Mutating a nanobody against a DnaJ family protein

A loop aspartate, just past a histidine and a proline, stands out on a surface whose helices are rich in lysine. That surface belongs to the target, a molecular chaperone of the DnaJ family from the Rhizobium/Agrobacterium group.

Target sequence, possibly a single domain: MDLQRRKLKVLEAKAFETLDLSPDATPEEIRSRYKQRLKMHHPDANHGERNSEDELRASIDAHKILKLNGFC

Starting nanobody: QVQLVESGGGLVQPRGSLRLSCAASGFTVEDYVTSWYRQAPGKEREMVSTIYPEDDDTNYSDSVKGRFTISRDNAKNTVYLHMNSLKPEDTAVYYCNAYGTTENPWGQGTQVTVSS

Predicted starting complex, target first:
Amino acid sequence: MDLQRRKLKVLEAKAFETLDLSPDATPEEIRSRYKQRLKMHHPDANHGERNSEDELRASIDAHKILKLNGFC
Amino acid sequence: QVQLVESGGGLVQPRGSLRLSCAASGFTVEDYVTSWYRQAPGKEREMVSTIYPEDDDTNYSDSVKGRFTISRDNAKNTVYLHMNSLKPEDTAVYYCNAYGTTENPWGQGTQVTVSS
């Protein structure tokens, strides 16, 4: 049974949305997009952007939800 | 309780080396973005180096690239900054910070002084 095909919980759906991924994303795609978002929102990459820390935290939280629930 | 503790600072001659340690407790440092920053008197805090979760991808400011190396020892829950070819311009208080926890903890800082 493909776990990615089961009905998503609200938090799982929000996690995929946060990472801008389809729920059909492979574990490798999730890890790659996660790393991309961390680099994009790190203060060094965004020099003075006000919400970079919030976006970085959201990306980490989304990844934790997906990892905890077996998507990556 | 989440905490970061820096150590390893000191007085060093130009072109010398130091290793700074950032020991984490209350969270698994490998899951978060850990950065070293520094702040010299009268200057804004600046990023020095960053290590990213899981695959140990790293980034460095131009001022330290080629001289400093960040690394992580997951078994010790510790991030290191290996500083080589030190210059007087590297004199600062060095801080580590973890991004992505609720607290985004900072350490207390460790002083690095490079004197001629």
């Amino acid at each position: 049974m493909d776990l990615q095909r089961r009905k998503l919980k609200v938090l799982e759906a929000k996690a995929f949305e946060t990472l801008d991924l389809s729920p059909d994303a492979t574990p490798e795609e999730i890890r790659s997009r996660y790393k991309q978002r961390l680099k994009m929102h790190h203060p060094d990459a965004n020099h003075g952007e006000r919400n970079s820390e919030d976006e970085l935290r959201a990306s980490i939280d989304a990844h934790k939800i997906l990892k905890l629930n077996g998507f990556c | 309780q989440v905490q970061l503790v820096e150590s390893g600072g000191g007085l060093v001659q130009p072109r010398g080396s130091l290793r700074l340690s950032c020991a984490a407790s209350g969270f698994t440092v490998e899951d978060y973005v850990t950065s070293w920053y520094r702040q010299a008197p009268g200057k804004e805090r600046e990023m020095v180096s960053t290590i990213y979760p899981e695959d140990d991808d790293t980034n460095y400011s131009d001022s330290v690239k080629g001289r400093f190396t960040i690394s992580r020892d997951n078994a010790k829950n510790t991030v290191y900054l290996h500083m080589n070819s030190l210059k007087p311009e590297d004199t600062a208080v060095y801080y580590c910070n973890a991004y992505g926890t609720t607290e985004n903890p900072w350490g207390q800082g460790t002083q690095v002084t490079v004197s001629s």

All structures and outcomes here are computed predictions, plausible but untested by experiment. Residues are numbered sequentially along each chain, not by an antibody scheme. Every mutation is in the binder, and each variant is built from and compared with the parent, the best design so far.

1. Could you say whether Gly100Phe, in CDR3, is a favourable change for binding the target? Prediction: No, unfavourable. Neither the starting nanobody nor this variant can be placed reliably on the target, so contacts cannot explain the result. A bulky ring in place of glycine may restrict the shapes open to the loop. Gly100 stays.

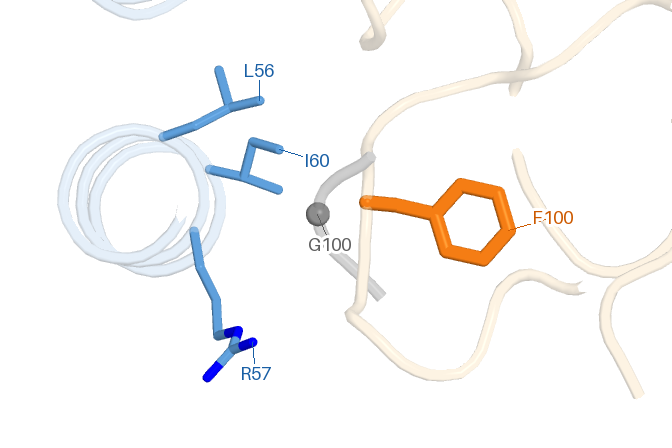
Gly100Phe, with the old residue in gray, the new side chain in orange and target Leu56, Arg57 and Ile60 in blue. Each close-up shows one of several predicted models, with close polar atoms joined by dashes; the text follows the consensus of the predictions, so the two can differ.

2. Could Pro53Gln, in CDR2, give the binder a tighter hold on the target? Prediction: No, a looser hold is expected. The binding position is uncertain before and after. Proline constrains the backbone, and a flexible, polar glutamine may relax a useful turn. The parent is kept.

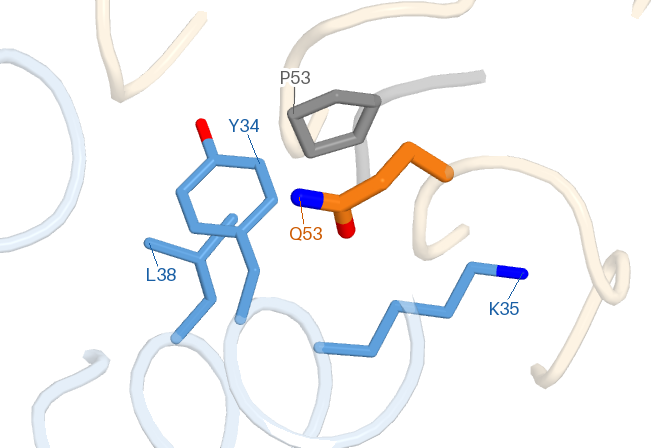
Pro53Gln, shown with target Tyr34, Lys35 and Leu38.

3. Does Tyr52Glu, in CDR2, weaken or strengthen the binder's grip? Prediction: It weakens the modelled grip. There are no dependable contacts to compare, but the mutation trades a broad aromatic surface for a charge that is costly to bury, which may account for the loss. Tyr52 remains.

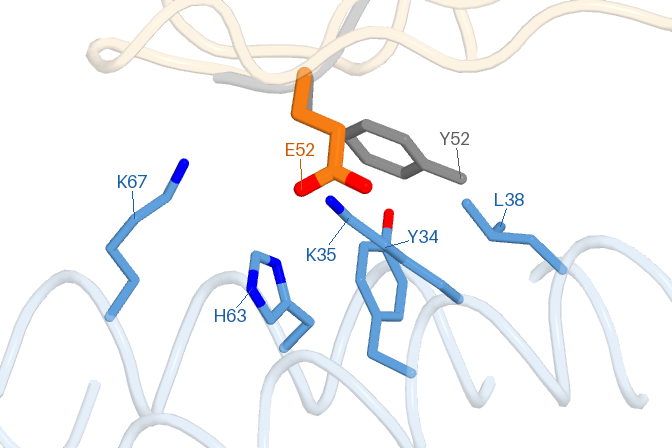
Tyr52Glu with target Tyr34, Lys35, Leu38, His63 and Lys67, the parent overlaid on the variant's pose.

4. Would Asp31Gln and Val33Arg in CDR1, together with Asp55Val in CDR2, be considered affinity-maturing? Prediction: No, they erode predicted affinity. The set removes two negative charges and replaces a compact hydrophobic residue with a long, positive one. With the complex still ill defined and the mutations made together, none can be singled out. All are dropped.

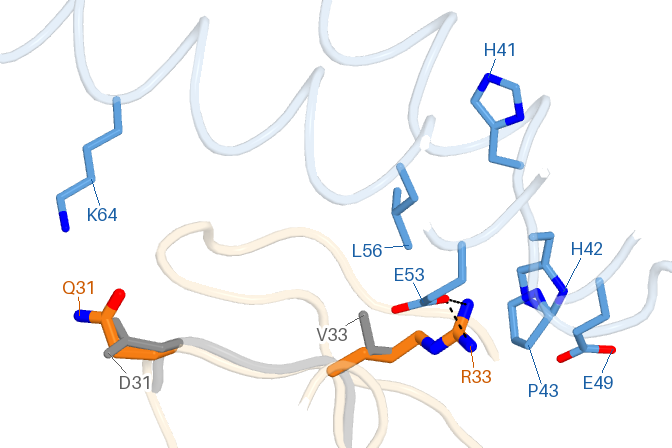
Val33Arg and Asp31Gln with target residues including His42, Glu53, Leu56 and Lys64, the parent overlaid on the variant's pose.

5. Is the Tyr32Gln variant, altered in CDR1, a weaker or stronger partner for the target? Prediction: Apparently neither. The model settles on no clear arrangement for either design. Since an amide can stand in for the aromatic ring, that ring probably contributes little at this stage. The parent keeps Tyr32.

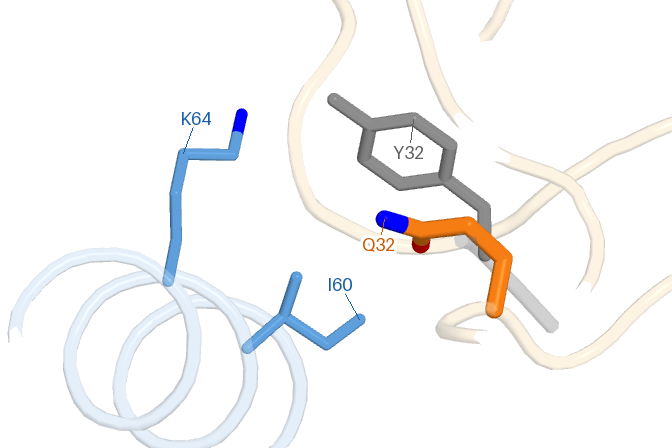
Tyr32Gln, shown with target Ile60 and Lys64.

6. Does the nanobody bind better with Val33Glu in CDR1? Prediction: No, binding is computed to be worse. The docking remains too uncertain to supply a reason. Arginine here was also part of an unfavourable variant, so a small nonpolar side chain may suit the position better than either charge. Val33 stays.

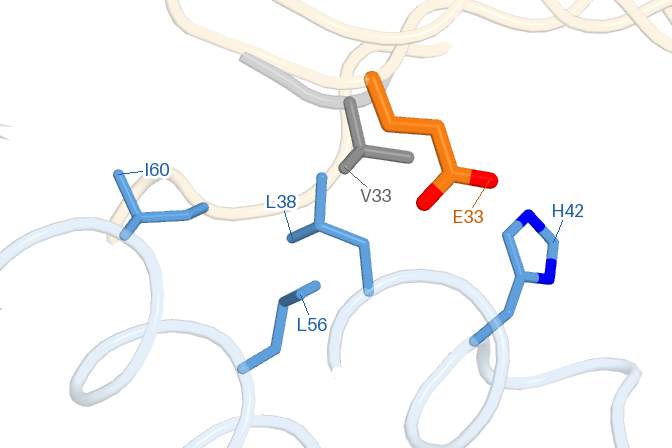
Val33Glu, shown with target Leu38, His42, Leu56 and Ile60.

7. Are Pro53Ala and Asn59Ser in CDR2, combined with Gly100Ser in CDR3, favourable for binding? Prediction: No, unfavourable. Again there is no trustworthy interface to inspect. The new side chains are all small, but replacing a proline and a glycine could alter the backbone preferences of both loops. The individual effects cannot be separated, and the parent stands.

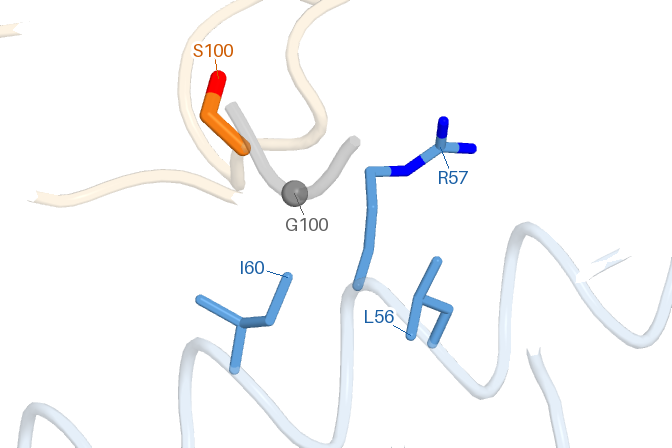
Gly100Ser, shown with target Leu56, Arg57 and Ile60.

8. Could Thr101Trp, in CDR3, tighten the binder's hold? Prediction: No, the modelled hold is looser. Neither design has a credible placement from which to read contacts. Tryptophan offers a large surface for packing, but its bulk may be hard to accommodate in this part of the loop. The mutation is discarded.

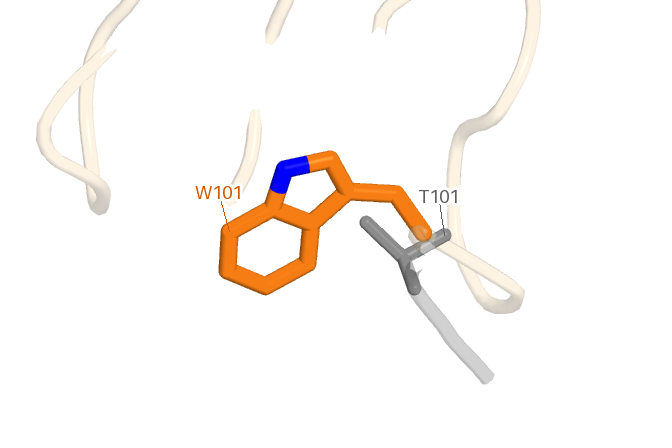
Thr101Trp, with no target residue near enough to be drawn.

9. Could you advise whether Asn104His, in CDR3, weakens or strengthens the grip? Prediction: It strengthens the computed grip. Where the parent has no settled position, this variant has a defined one, with binder His104 hydrogen bonding to target Arg50. An uncharged histidine can accept a hydrogen bond from arginine, and its ring may present that acceptor better than asparagine does. This variant becomes the parent.

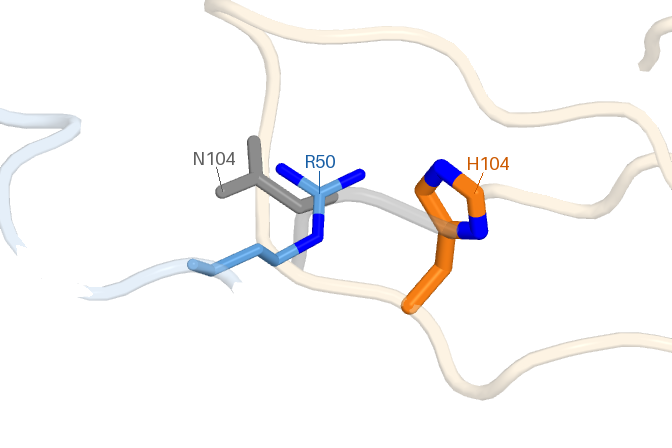
Asn104His with target Arg50, the previous binder overlaid on the new pose.

10. Would Tyr52Trp and Glu54Phe in CDR2, with Tyr99Arg in CDR3, count as affinity maturation? Prediction: Yes, predicted affinity improves greatly. Binder Tyr52 lies against target Leu38 and Lys39, and the larger tryptophan keeps both while reaching target Lys35 and His42. Binder Glu54 touches and hydrogen bonds to target His63 and forms a salt bridge with target Lys67. Phenylalanine gives up those polar bonds and nestles against target Arg31, Tyr34 and His63, whose flat groups suit an aromatic ring. At binder position 99, arginine preserves tyrosine's packing with target His42, Pro43 and Leu56. It loses the contact with target Arg50 and the hydrogen bond to the backbone of target Gly48, but turns simple packing against target Glu53 into a salt bridge. Meanwhile, binder Asp31 shifts from target Lys64 to His63 and Lys67, and its backbone gains a hydrogen bond to target Tyr34. Broader aromatic packing and a matched charge plausibly explain the gain, though no mutation can be credited alone. All three are carried forward.

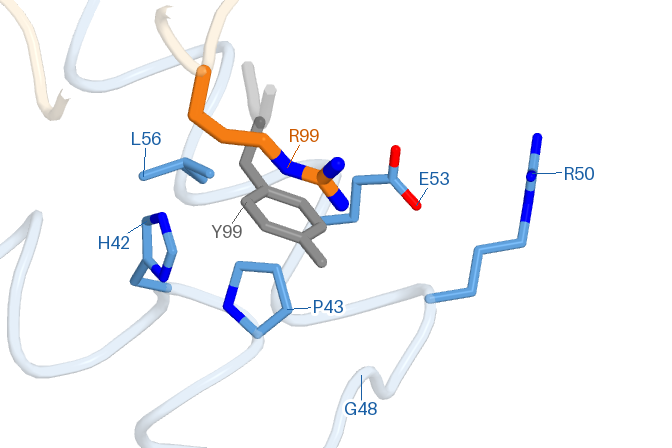
Tyr99Arg, shown with target His42, Pro43, Gly48, Arg50, Glu53 and Leu56.

11. Does Asp31Ser, in CDR1, make the nanobody a weaker or stronger partner? Prediction: Weaker, it appears. The hydrogen bond to target Tyr34 survives because it comes from the binder's backbone. The shorter, neutral serine loses the packing against target His63 and Lys67, as well as the salt bridge to that lysine, suggesting that aspartate's reach and charge are useful here. Asp31 stays.

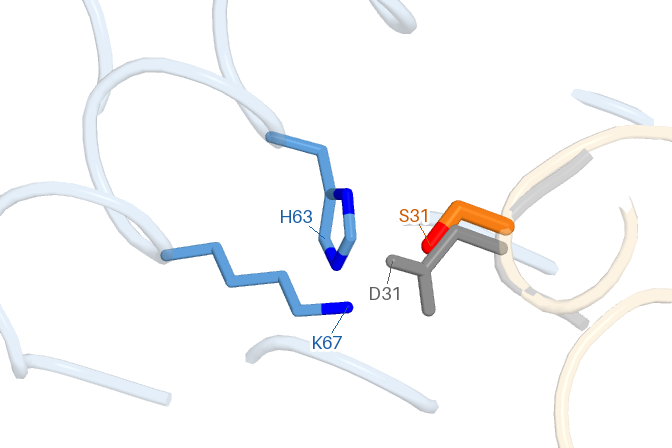
Asp31Ser, shown with target His63 and Lys67.

12. Does the nanobody bind better with Thr101Ala in CDR3? Prediction: Yes, better binding is expected. Neither threonine nor alanine makes a lasting contact with the target, so the effect seems indirect. Elsewhere, binder Ser35 gains a hydrogen bond to Asp44, the target's loop aspartate. A smaller residue at 101 may let the binder seat more comfortably, which would also fit the poorer result with tryptophan. Ala101 joins the parent.

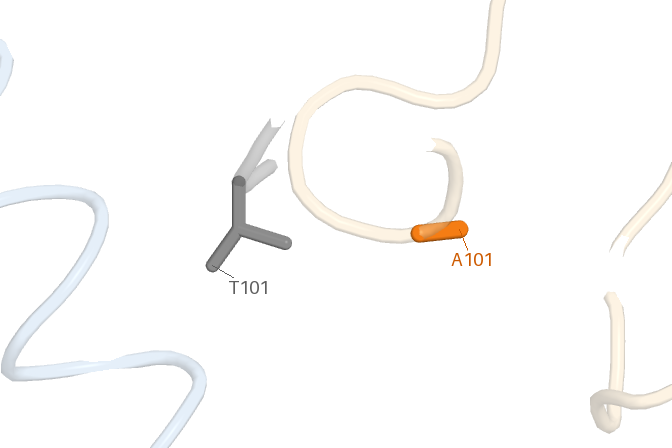
Thr101Ala, with the previous binder overlaid on the new pose and no target residue near enough to be drawn.

13. In the present parent, is Gly100Phe in CDR3 a favourable change for binding? Prediction: No, unfavourable. Glycine only grazes target Ile60, whereas phenylalanine packs against it, but the hydrogen bond between binder Ser35 and target Asp44 disappears. The ring may shift the loop or the binder's seating, so that a new hydrophobic contact costs more than it returns. Gly100 is retained.

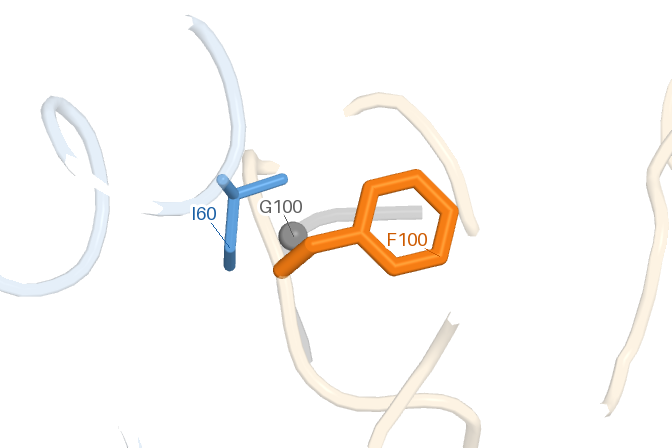
Gly100Phe, shown with target Ile60.

14. Could Glu103Gly, in CDR3, give a tighter hold? Prediction: No, the modelled hold stays similar. Neither residue engages the target consistently, which probably explains why removing a whole charged side chain matters so little. The parent keeps Glu103.

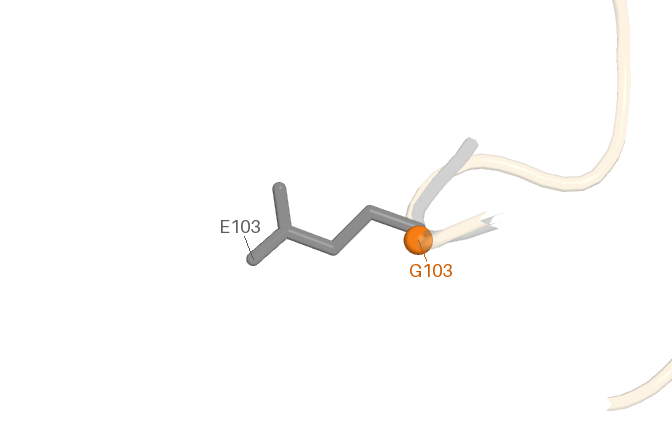
Glu103Gly, with no target residue near enough to be drawn.

15. Do Trp52Asp, Pro53Trp and Phe54Asp, all in CDR2, weaken or strengthen the grip? Prediction: They weaken the computed grip severely. In the parent, Trp52 rests against target Leu38, Lys39, His42 and Ala45. Binder Pro53 also meets target Leu38, and binder Phe54 lies against target Arg31, Tyr34 and His63. The variant can no longer be placed reliably at all. Aspartates might seem suited to so basic a surface, but they probably cannot replace the rings' packing, and tryptophan at 53 may distort the turn. These causes cannot be separated, and the parent is kept.

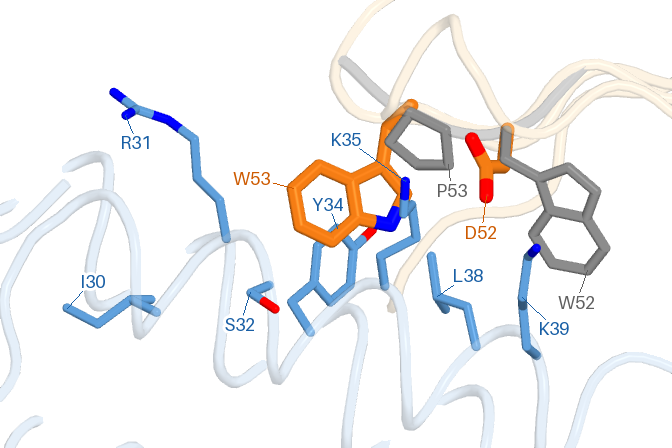
Trp52Asp and Pro53Trp with target residues including Arg31, Tyr34, Lys35, Leu38 and Lys39, the variant overlaid on the parent's pose.

16. Would Tyr32Ala in CDR1, Trp52Tyr in CDR2 and Arg99Phe in CDR3 together mature affinity? Prediction: No, they sharply erode predicted affinity. Binder Tyr32 only brushes target Ile60 and Lys64, and alanine makes no persistent contact. Tyrosine at 52 touches target Lys35 and Lys39 but lacks tryptophan's contacts with target Leu38, His42 and Ala45. Phenylalanine at 99 keeps the packing with target His42, Pro43 and Leu56 but cannot form the salt bridge to target Glu53. Binder Ser35 also loses its bond to target Asp44, and binder Phe54 parts from target His63. The lost contacts point toward positions 52 and 99, although this variant isolates neither. It is not carried forward.

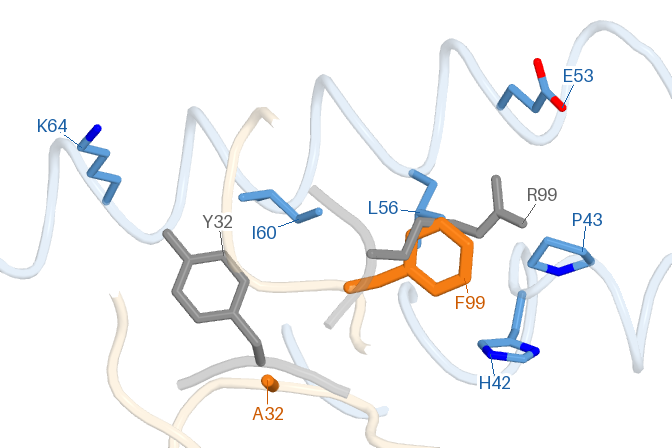
Arg99Phe and Tyr32Ala, shown with target His42, Pro43, Glu53, Leu56, Ile60 and Lys64.

The best design overall is variant 12, which carries Tyr52Trp, Glu54Phe, Tyr99Arg, Thr101Ala and Asn104His. It is predicted to be far better than the starting nanobody, and its interface is modelled with confidence.

Final sequence: QVQLVESGGGLVQPRGSLRLSCAASGFTVEDYVTSWYRQAPGKEREMVSTIWPFDDDTNYSDSVKGRFTISRDNAKNTVYLHMNSLKPEDTAVYYCNARGATEHPWGQGTQVTVSS

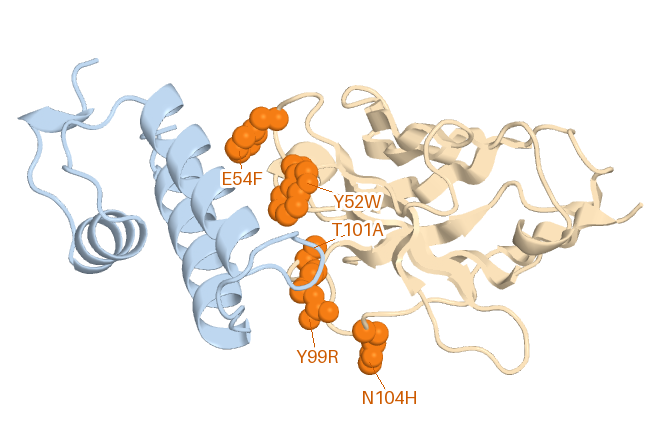
The whole final complex, with the target in pale blue, the binder in pale orange and the side chains that differ from the start as orange spheres.

Against this target, the predictions favour an aromatic and nonpolar centre. Binder Trp52, Pro53 and Val33 gather around target Leu38, while binder Phe54 covers target Arg31, Tyr34 and His63. At binder position 99 they favour arginine, which can both pack against target His42, Pro43 and Leu56 and pair with target Glu53. The evidence for Trp52, Phe54 and Arg99 comes from combined mutations.

Around that centre, the favoured design matches charges and hydrogen bonds. Binder Asp31 pairs with target Lys67, binder Asp55 with target Lys35, and binder Asp57 with target Lys35 and Lys39. Target Asp44 takes hydrogen bonds from binder Ser35 and framework Tyr37, with framework Met47 packed alongside. Histidine is also favoured at binder position 104, although its bond to target Arg50 is not among the final contacts.

In CDR3, the predictions favour glycine at 100 and a small residue at 101, and they argue against bulk at either. They also disfavour a charge at binder position 33, replacing Pro53, swapping the CDR2 rings for acids, and giving up the salt bridges made by binder Asp31 and Arg99.